The target is Immunity protein 35, from bacteria.

Target sequence: MSLWRFDQVPNAATLTTRQVLEEKKPILVAVHYASDHSWAFLCGTTDDEKDARVIRLGEAHLLDPTIAGISTLPPGHRAYRSLVGGPWTKEKIED

Starting nanobody, numbered sequentially along its chain: EVQLVESGGGVVQPGGSLRLSCVASRINFGLVRMAWYRQTPGNQRDWLATIILDVVQRYADSVKGRFTVSRDNAKNTVYLQMNSLRPEDTALYYCRDDMKGYWGQGTLVTVSS

This is the structural model for those sequences.
Amino acid sequence: MSLWRFDQVPNAATLTTRQVLEEKKPILVAVHYASDHSWAFLCGTTDDEKDARVIRLGEAHLLDPTIAGISTLPPGHRAYRSLVGGPWTKEKIED
Amino acid sequence: EVQLVESGGGVVQPGGSLRLSCVASRINFGLVRMAWYRQTPGNQRDWLATIILDVVQRYADSVKGRFTVSRDNAKNTVYLQMNSLRPEDTALYYCRDDMKGYWGQGTLVTVSS
């Protein structure tokens, strides 16, 4: 069983995409928001508002346990990878 | 590209109410994650509230119970309803598209007796 590595609780609201949930597209982008310390885990294949979905952080982790590897991403940062299980490239979100 | 225009600021007495509006221009990404901030001279911008789609609203402790964030998708507009205003709420109020990092120009709120 994977150890829970996030500072946020599993029930925390988390942004994702329809493609991740319904089309099983891989999670390739992670965002840790500075304002409320919430997360997004996105496919990187859409920027259409209609594709946005809210789930629990624990549900995102169940879909792809490898997101635990980005759990230490500081607030106000974004990360991306080219494939599931691959290395994350991190960057600070410009104000 | 997003352009955000805040409006609805003004002068009100303590205990009064104002509703701020933030209208977004046409964009590819829409208003998925929008937030309100405020700033007093010489200080950093303080986060106040976040709205994600129309399902999640979060508030800073300083405004919880007094401020309400909402949205009208037909108008591409996010609102901040501010009740029970205090002199400490005097500030320049900004909306922000937290997904893209875009800021509006701000609308001034002055709470003064």

Every structure and binding outcome described here comes from a prediction model, not from measurement.

The first candidate changes the binder's CDR2 with Val56Thr. The starting design has no reliable pose, so the valine has no contacts we can assign. With threonine in place, the binder is predicted to bind more loosely. Its pose is just as uncertain, leaving no structural explanation, and the starting design remains the parent, the design on which changes are made.

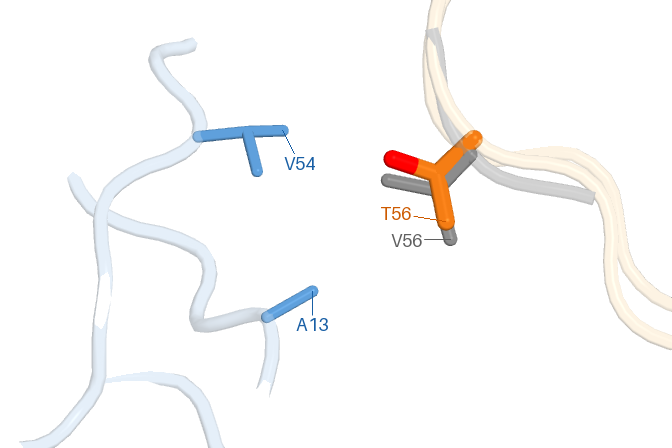
Val56Thr near target Ala13 and Val54, with the old side chain in gray, the new one in orange and target residues in blue. The close-ups each come from a single predicted structure, whose polar contacts are dashed; a bond that most other predictions lack is treated as absent in the text.

Val56Leu replaces the same unplaced valine with a longer hydrocarbon side chain. Compared with the parent, this candidate is the weaker predicted binder. Again no dependable pose emerges to say why, and valine stays.

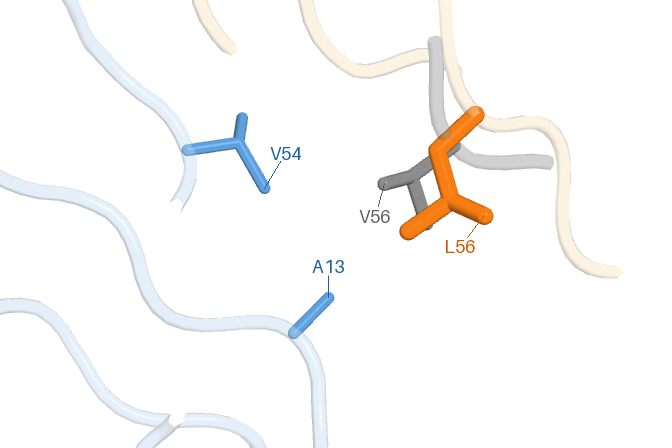
Val56Leu with target Ala13 and Val54.

Ile27Arg puts a positive charge in CDR1, where the isoleucine's contacts are likewise unknown. This form is predicted to grip the target more tightly, and it becomes the parent. We now have a pose to read: Arg27 lies against target Glu49 and forms a salt bridge with it. That glutamate follows Asp47 and Asp48 in an acidic stretch, so a long, basic side chain plausibly supplies an anchor that isoleucine cannot.

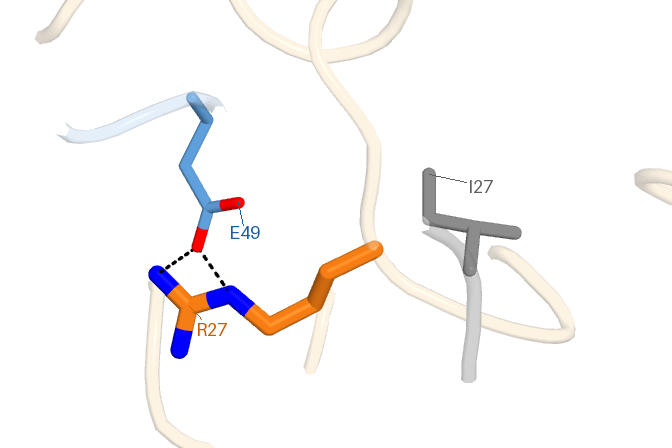
Ile27Arg with target Glu49.

Next door, Asn28Ser shortens a binder residue that rests on target Asp47. The predicted effect on binding is favorable, and the change is kept. Serine only grazes target Asp47 and Glu49, but binder Arg26 gains a salt bridge to Asp47 and binder Phe29 a backbone hydrogen bond to it. The smaller residue probably lets its neighbors settle against the acidic loop.

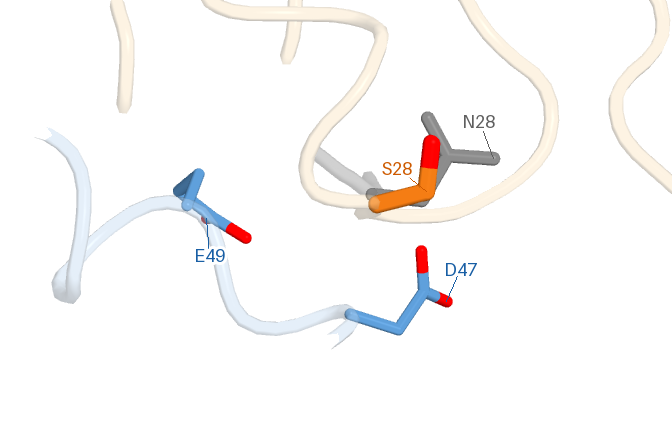
Asn28Ser with target Asp47 and Glu49.

The next candidate pairs Arg33Lys in CDR1 with Asp98Gly in CDR3. Binder Arg33 lies on target Tyr33, hydrogen bonds to Ser35 and Ser38, and makes a salt bridge with Asp36; binder Asp98 shares the Tyr33 and Ser35 contacts. The modelled interaction is greatly weakened, and the pair is dropped. No reliable pose survives. Lysine keeps the charge but lacks arginine's spread of hydrogen bond donors, while glycine has no side chain at all, so either could undo this polar network.

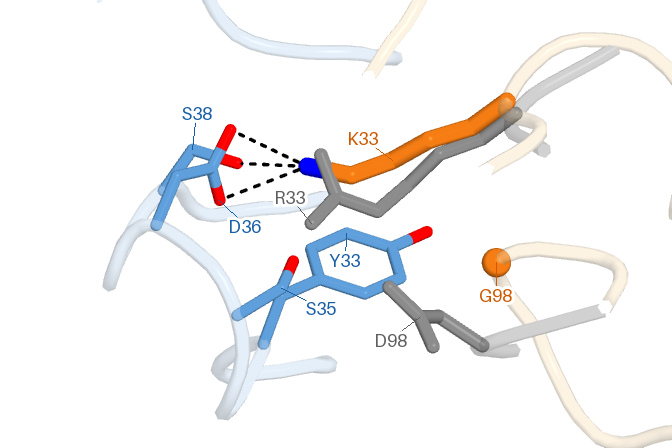
Arg33Lys and Asp98Gly with target Tyr33, Ser35, Asp36 and Ser38.

Val32Thr, Val55Ala, Asp98Tyr and Gly101Ser come together. In the parent, Val32 sits against target Leu15, Glu49 and Ala52, Val55 brushes target Val54, Asp98 holds target Tyr33 and Ser35, and Gly101 skims target Ile93 and Glu94. The set yields a far looser predicted binder and is discarded. The pose becomes uncertain. A bulky ring in place of the acid at 98 is one suspect, but the four changes cannot be separated.

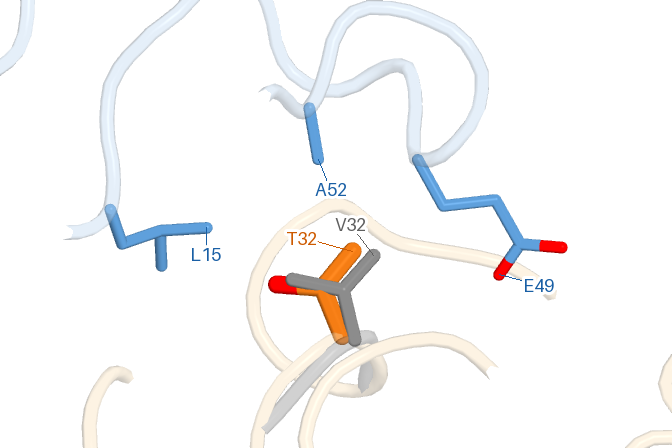
Val32Thr with target Leu15, Glu49 and Ala52.

Met99Asp alters a CDR3 residue that nestles against target Tyr33 and Leu42 and makes a backbone hydrogen bond to Arg78. With aspartate, the binder is expected to bind more loosely, so methionine stays. Asp99 keeps the backbone bond and adds a hydrogen bond to target Tyr33, but the packing is gone. This spot apparently values nonpolar surface over an extra polar bond, and a charge is costly to strip of water there.

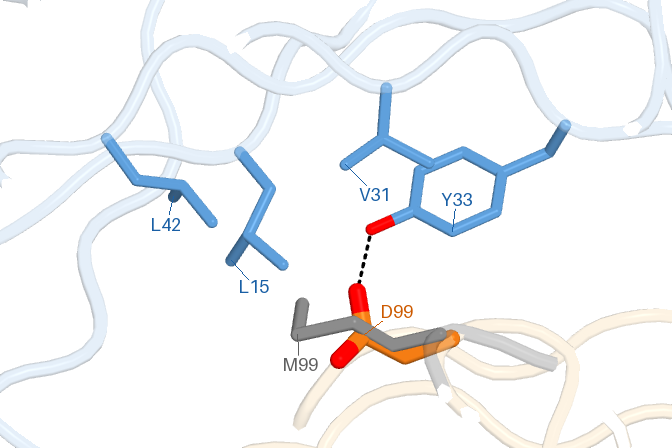
Met99Asp with target Leu15, Val31, Tyr33 and Leu42.

Arg27Ile and Arg33Val replace the binder arginines that pair with target Glu49 and Asp36. Against the parent, this candidate is much the weaker predicted binder and is set aside. Ile27 finds no lasting contact, Val33 keeps only the packing on target Tyr33, and binder Arg26 loses its bridge to Asp47. New contacts from binder Thr50 to target Ser35 and Asp36, and from Val56 to Ala13, evidently do not compensate. Since isoleucine at 27 has already fared worse than arginine, we cannot assign the whole loss to position 33.

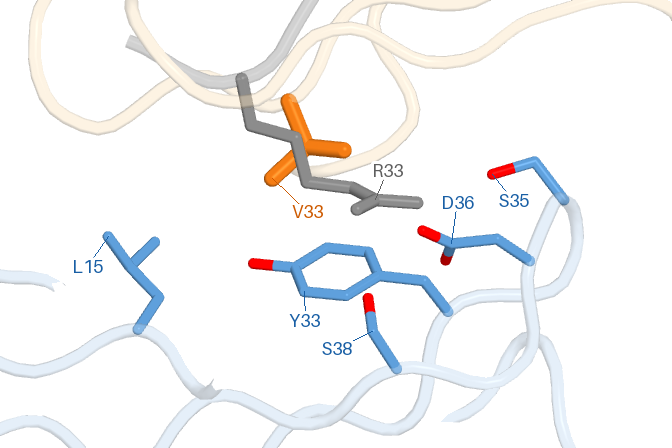
Arg33Val with target Leu15, Tyr33, Ser35, Asp36 and Ser38.

Leu31Gly removes a CDR1 side chain with no persistent target contact, while Lys100Asn changes a CDR3 residue at the fringe of target Arg78 and Ile93. This form is predicted to grip more tightly and takes over as parent. Neither position gains contacts. Elsewhere, binder Val56 comes onto target Ala13, while binder Phe29 and Leu53 lose packing on Asp48 and Ala52, respectively. Removing a positive charge near target Arg78 may help, but the contacts do not explain the gain.

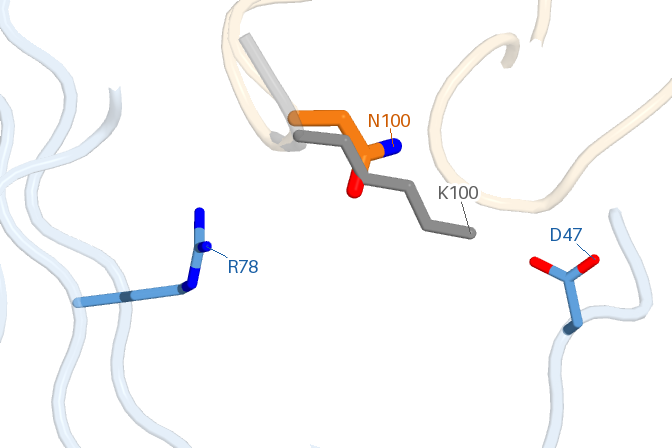
Lys100Asn with target Asp47 and Arg78.

Arg27Tyr and Arg33Asp put a ring and an acid in place of the arginines bridging to target Glu49 and Asp36. The computed effect is strongly unfavorable, and both arginines stay. The candidate has no trustworthy pose. Neither replacement can make those salt bridges, and an aspartate at 33 would probably be repelled by target Asp36.

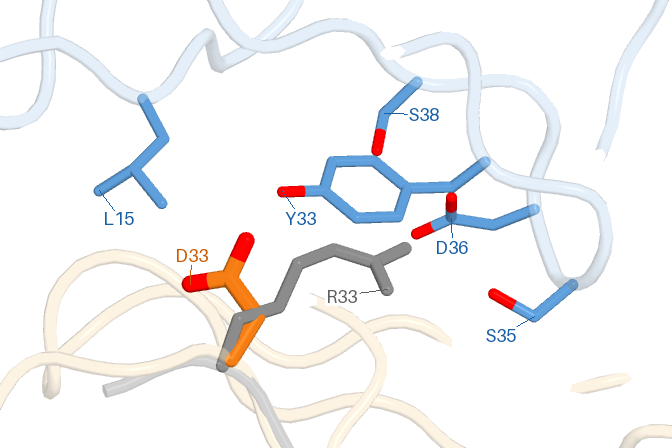
Arg33Asp laid onto the earlier design's pose, with target Leu15, Tyr33, Ser35, Asp36 and Ser38.

Leu53Lys changes a CDR2 residue in light contact with target Ala52 and Val54, and Asp98Glu lengthens the acid on target Tyr33 and Ser35. The predicted interaction is strengthened, and both changes carry forward. Glu98 retains the aspartate's contacts, while Lys53 packs against target Ala52 and hydrogen bonds to its backbone. There are apparent costs: Lys53 nears the like charge of target Arg53, binder Arg96 loses a salt bridge to Asp95, and Met99 comes off Tyr33. The new backbone bond may outweigh these, though neither change is tested alone.

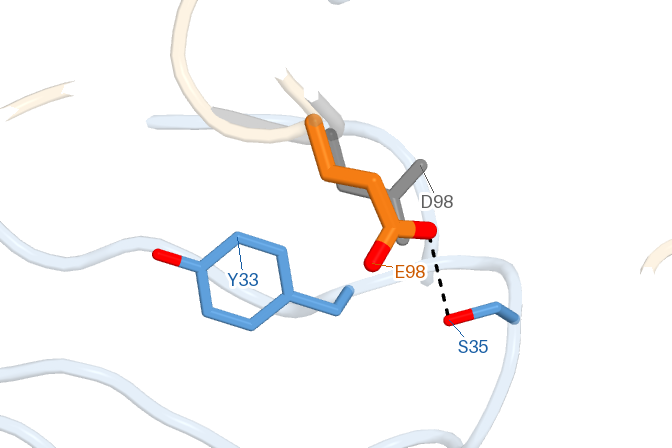
Asp98Glu with target Tyr33 and Ser35.

Val32Arg brings a long, charged side chain to the binder position that sits on target Leu15, Glu49 and Ala52. It yields a predicted binder about equivalent to the parent and is not adopted. Arginine gives up Leu15 but forms a salt bridge with Glu49, while binder Phe29 adds packing on target Asp48 and Asp51, and Lys53 on Val54. Binder Arg27 already pairs with Glu49 in the parent, so a second partner may add little.

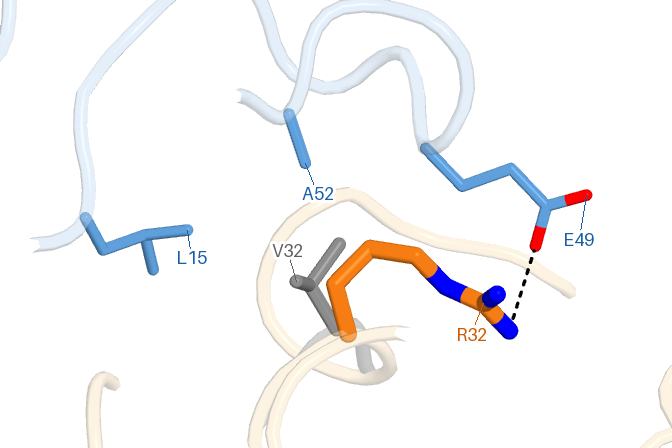
Val32Arg with target Leu15, Glu49 and Ala52.

Val32Ala instead trims that valine, with its contacts to the same target residues, to a methyl group. The binder is predicted to bind about as before, and the parent stands. Alanine only brushes target Glu49 and Ala52, while binder Phe29 gains packing on Asp48 and Arg71 a salt bridge to Glu49. With arginine and alanine both tolerated, valine's own packing seems dispensable.

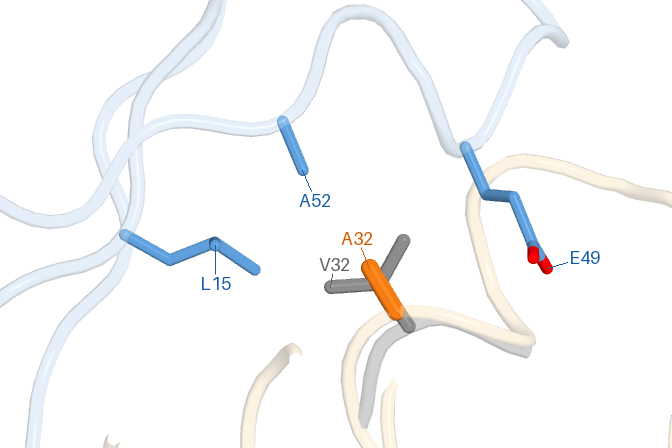
Val32Ala with target Leu15, Glu49 and Ala52.

Ser28Pro, Val32Phe, Arg96Tyr and Asn100Phe make up the next candidate. The parent's Ser28 skims target Asp47 and Glu49, Val32 has the contacts just described, Arg96 hydrogen bonds to the backbone of target Glu94, and Asn100 lightly meets target Arg78 and Ile93. This is by far the weaker predicted binder, and the changes are dropped. No dependable pose remains. Proline might distort CDR1, or the rigid rings might crowd the interface, but no single cause can be picked out.

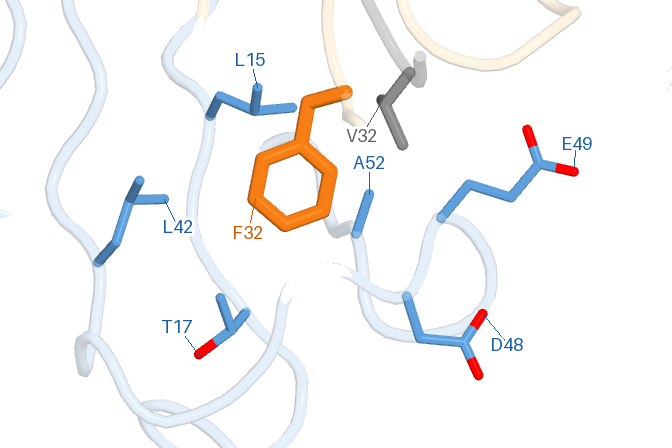
Val32Phe with target Leu15, Thr17, Leu42, Asp48, Glu49 and Ala52.

Another candidate combines Gly30Phe, Val32Ala, Thr50Val and Met99Phe. In the parent, Gly30 has no stable contact, Val32 still rests on target Leu15, Glu49 and Ala52, Thr50 grazes target Ser35, and Met99 lies on target Leu42 with its backbone bond to Arg78. This form is predicted to grip more tightly and becomes the parent. Phe99 keeps the backbone bond and packs against target Val29, Val31 and Arg78. The others touch lightly: Phe30 at target Leu42 and Asp47, Ala32 at Glu49 and Ala52, and Val50 at Asp36. Binder Phe29 and Val55 also gain packing on target Asp48 and Val54, respectively, and Arg96 recovers its bridge to Asp95. Filling the nonpolar patch with Phe99 is an attractive explanation, consistent with the aspartate result, but only Val32Ala has been tried alone, with little effect.

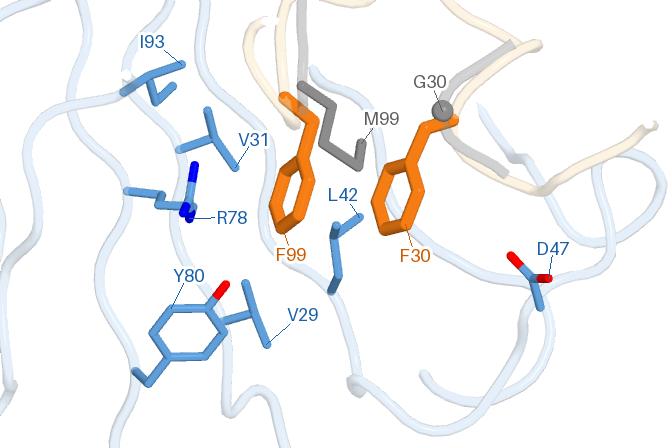
Met99Phe and Gly30Phe with target Val29, Val31, Leu42, Asp47, Arg78, Tyr80 and Ile93.

Phe99Ser and Gly101Arg change the ring lying on target Val29, Val31 and Arg78 and the glycine beside target Ile93 and Glu94. The predicted effect is strongly unfavorable, and the parent is retained. Ser99 holds no lasting contact, and Arg101 merely brushes target Glu94 and Asp95 without a salt bridge. Binder Phe29 also loses packing on target Thr46, although Lys53 gains some on Val54. Emptying the nonpolar patch is the likely problem, but the added bulk at 101 could contribute.

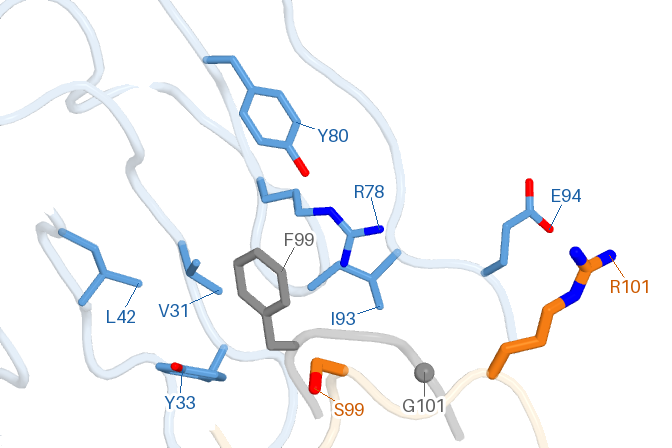
Phe99Ser and Gly101Arg with target Val31, Tyr33, Leu42, Arg78, Tyr80, Ile93 and Glu94.

The best design overall is that last parent, carrying Ile27Arg, Asn28Ser, Gly30Phe, Leu31Gly, Val32Ala, Thr50Val, Leu53Lys, Asp98Glu, Met99Phe and Lys100Asn. It is predicted to bind far better than the start, and its modelled interface is well defined.

Final sequence: EVQLVESGGGVVQPGGSLRLSCVASRRSFFGARMAWYRQTPGNQRDWLAVIIKDVVQRYADSVKGRFTVSRDNAKNTVYLQMNSLRPEDTALYYCRDEFNGYWGQGTLVTVSS

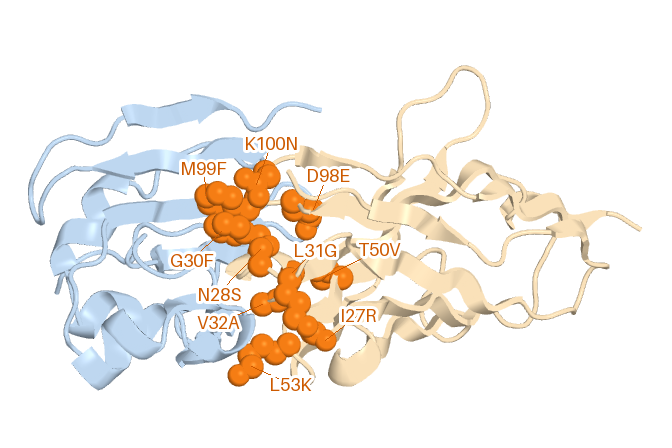
The whole final complex, with the target in pale blue, the binder in pale orange and side chains that differ from the start as orange spheres.

For this target, the predictions favor basic side chains facing its acidic patches. Binder Arg26 and Arg27 pair with target Asp47 and Glu49, helped by a small serine at 28, while binder Arg33 and Arg58 pair with Asp36, and Arg96 with Asp95. Around target Tyr33 and Ser35 they favor arginine at binder position 33 and an acid at 98, though both are only ever changed alongside other residues.

They also favor a large nonpolar side chain at binder position 99, facing target Val29, Val31 and Arg78. Binder Phe29, never varied, makes extensive contact with target Leu15, Thr17, Leu42 and the acidic loop, and framework Trp47 and Trp103 rest on target Asp36 and Asp95, respectively. In CDR2, Lys53 and Val55 meet target Ala52 and Val54, while position 32 accepts valine, alanine or arginine.

The predictions argue against small polar or acidic residues at 99, replacing the arginines at 27 and 33, and threonine or leucine at 56. Glycine or tyrosine at 98 and side chains at 101 also deserve caution, though the evidence there comes only from combined changes.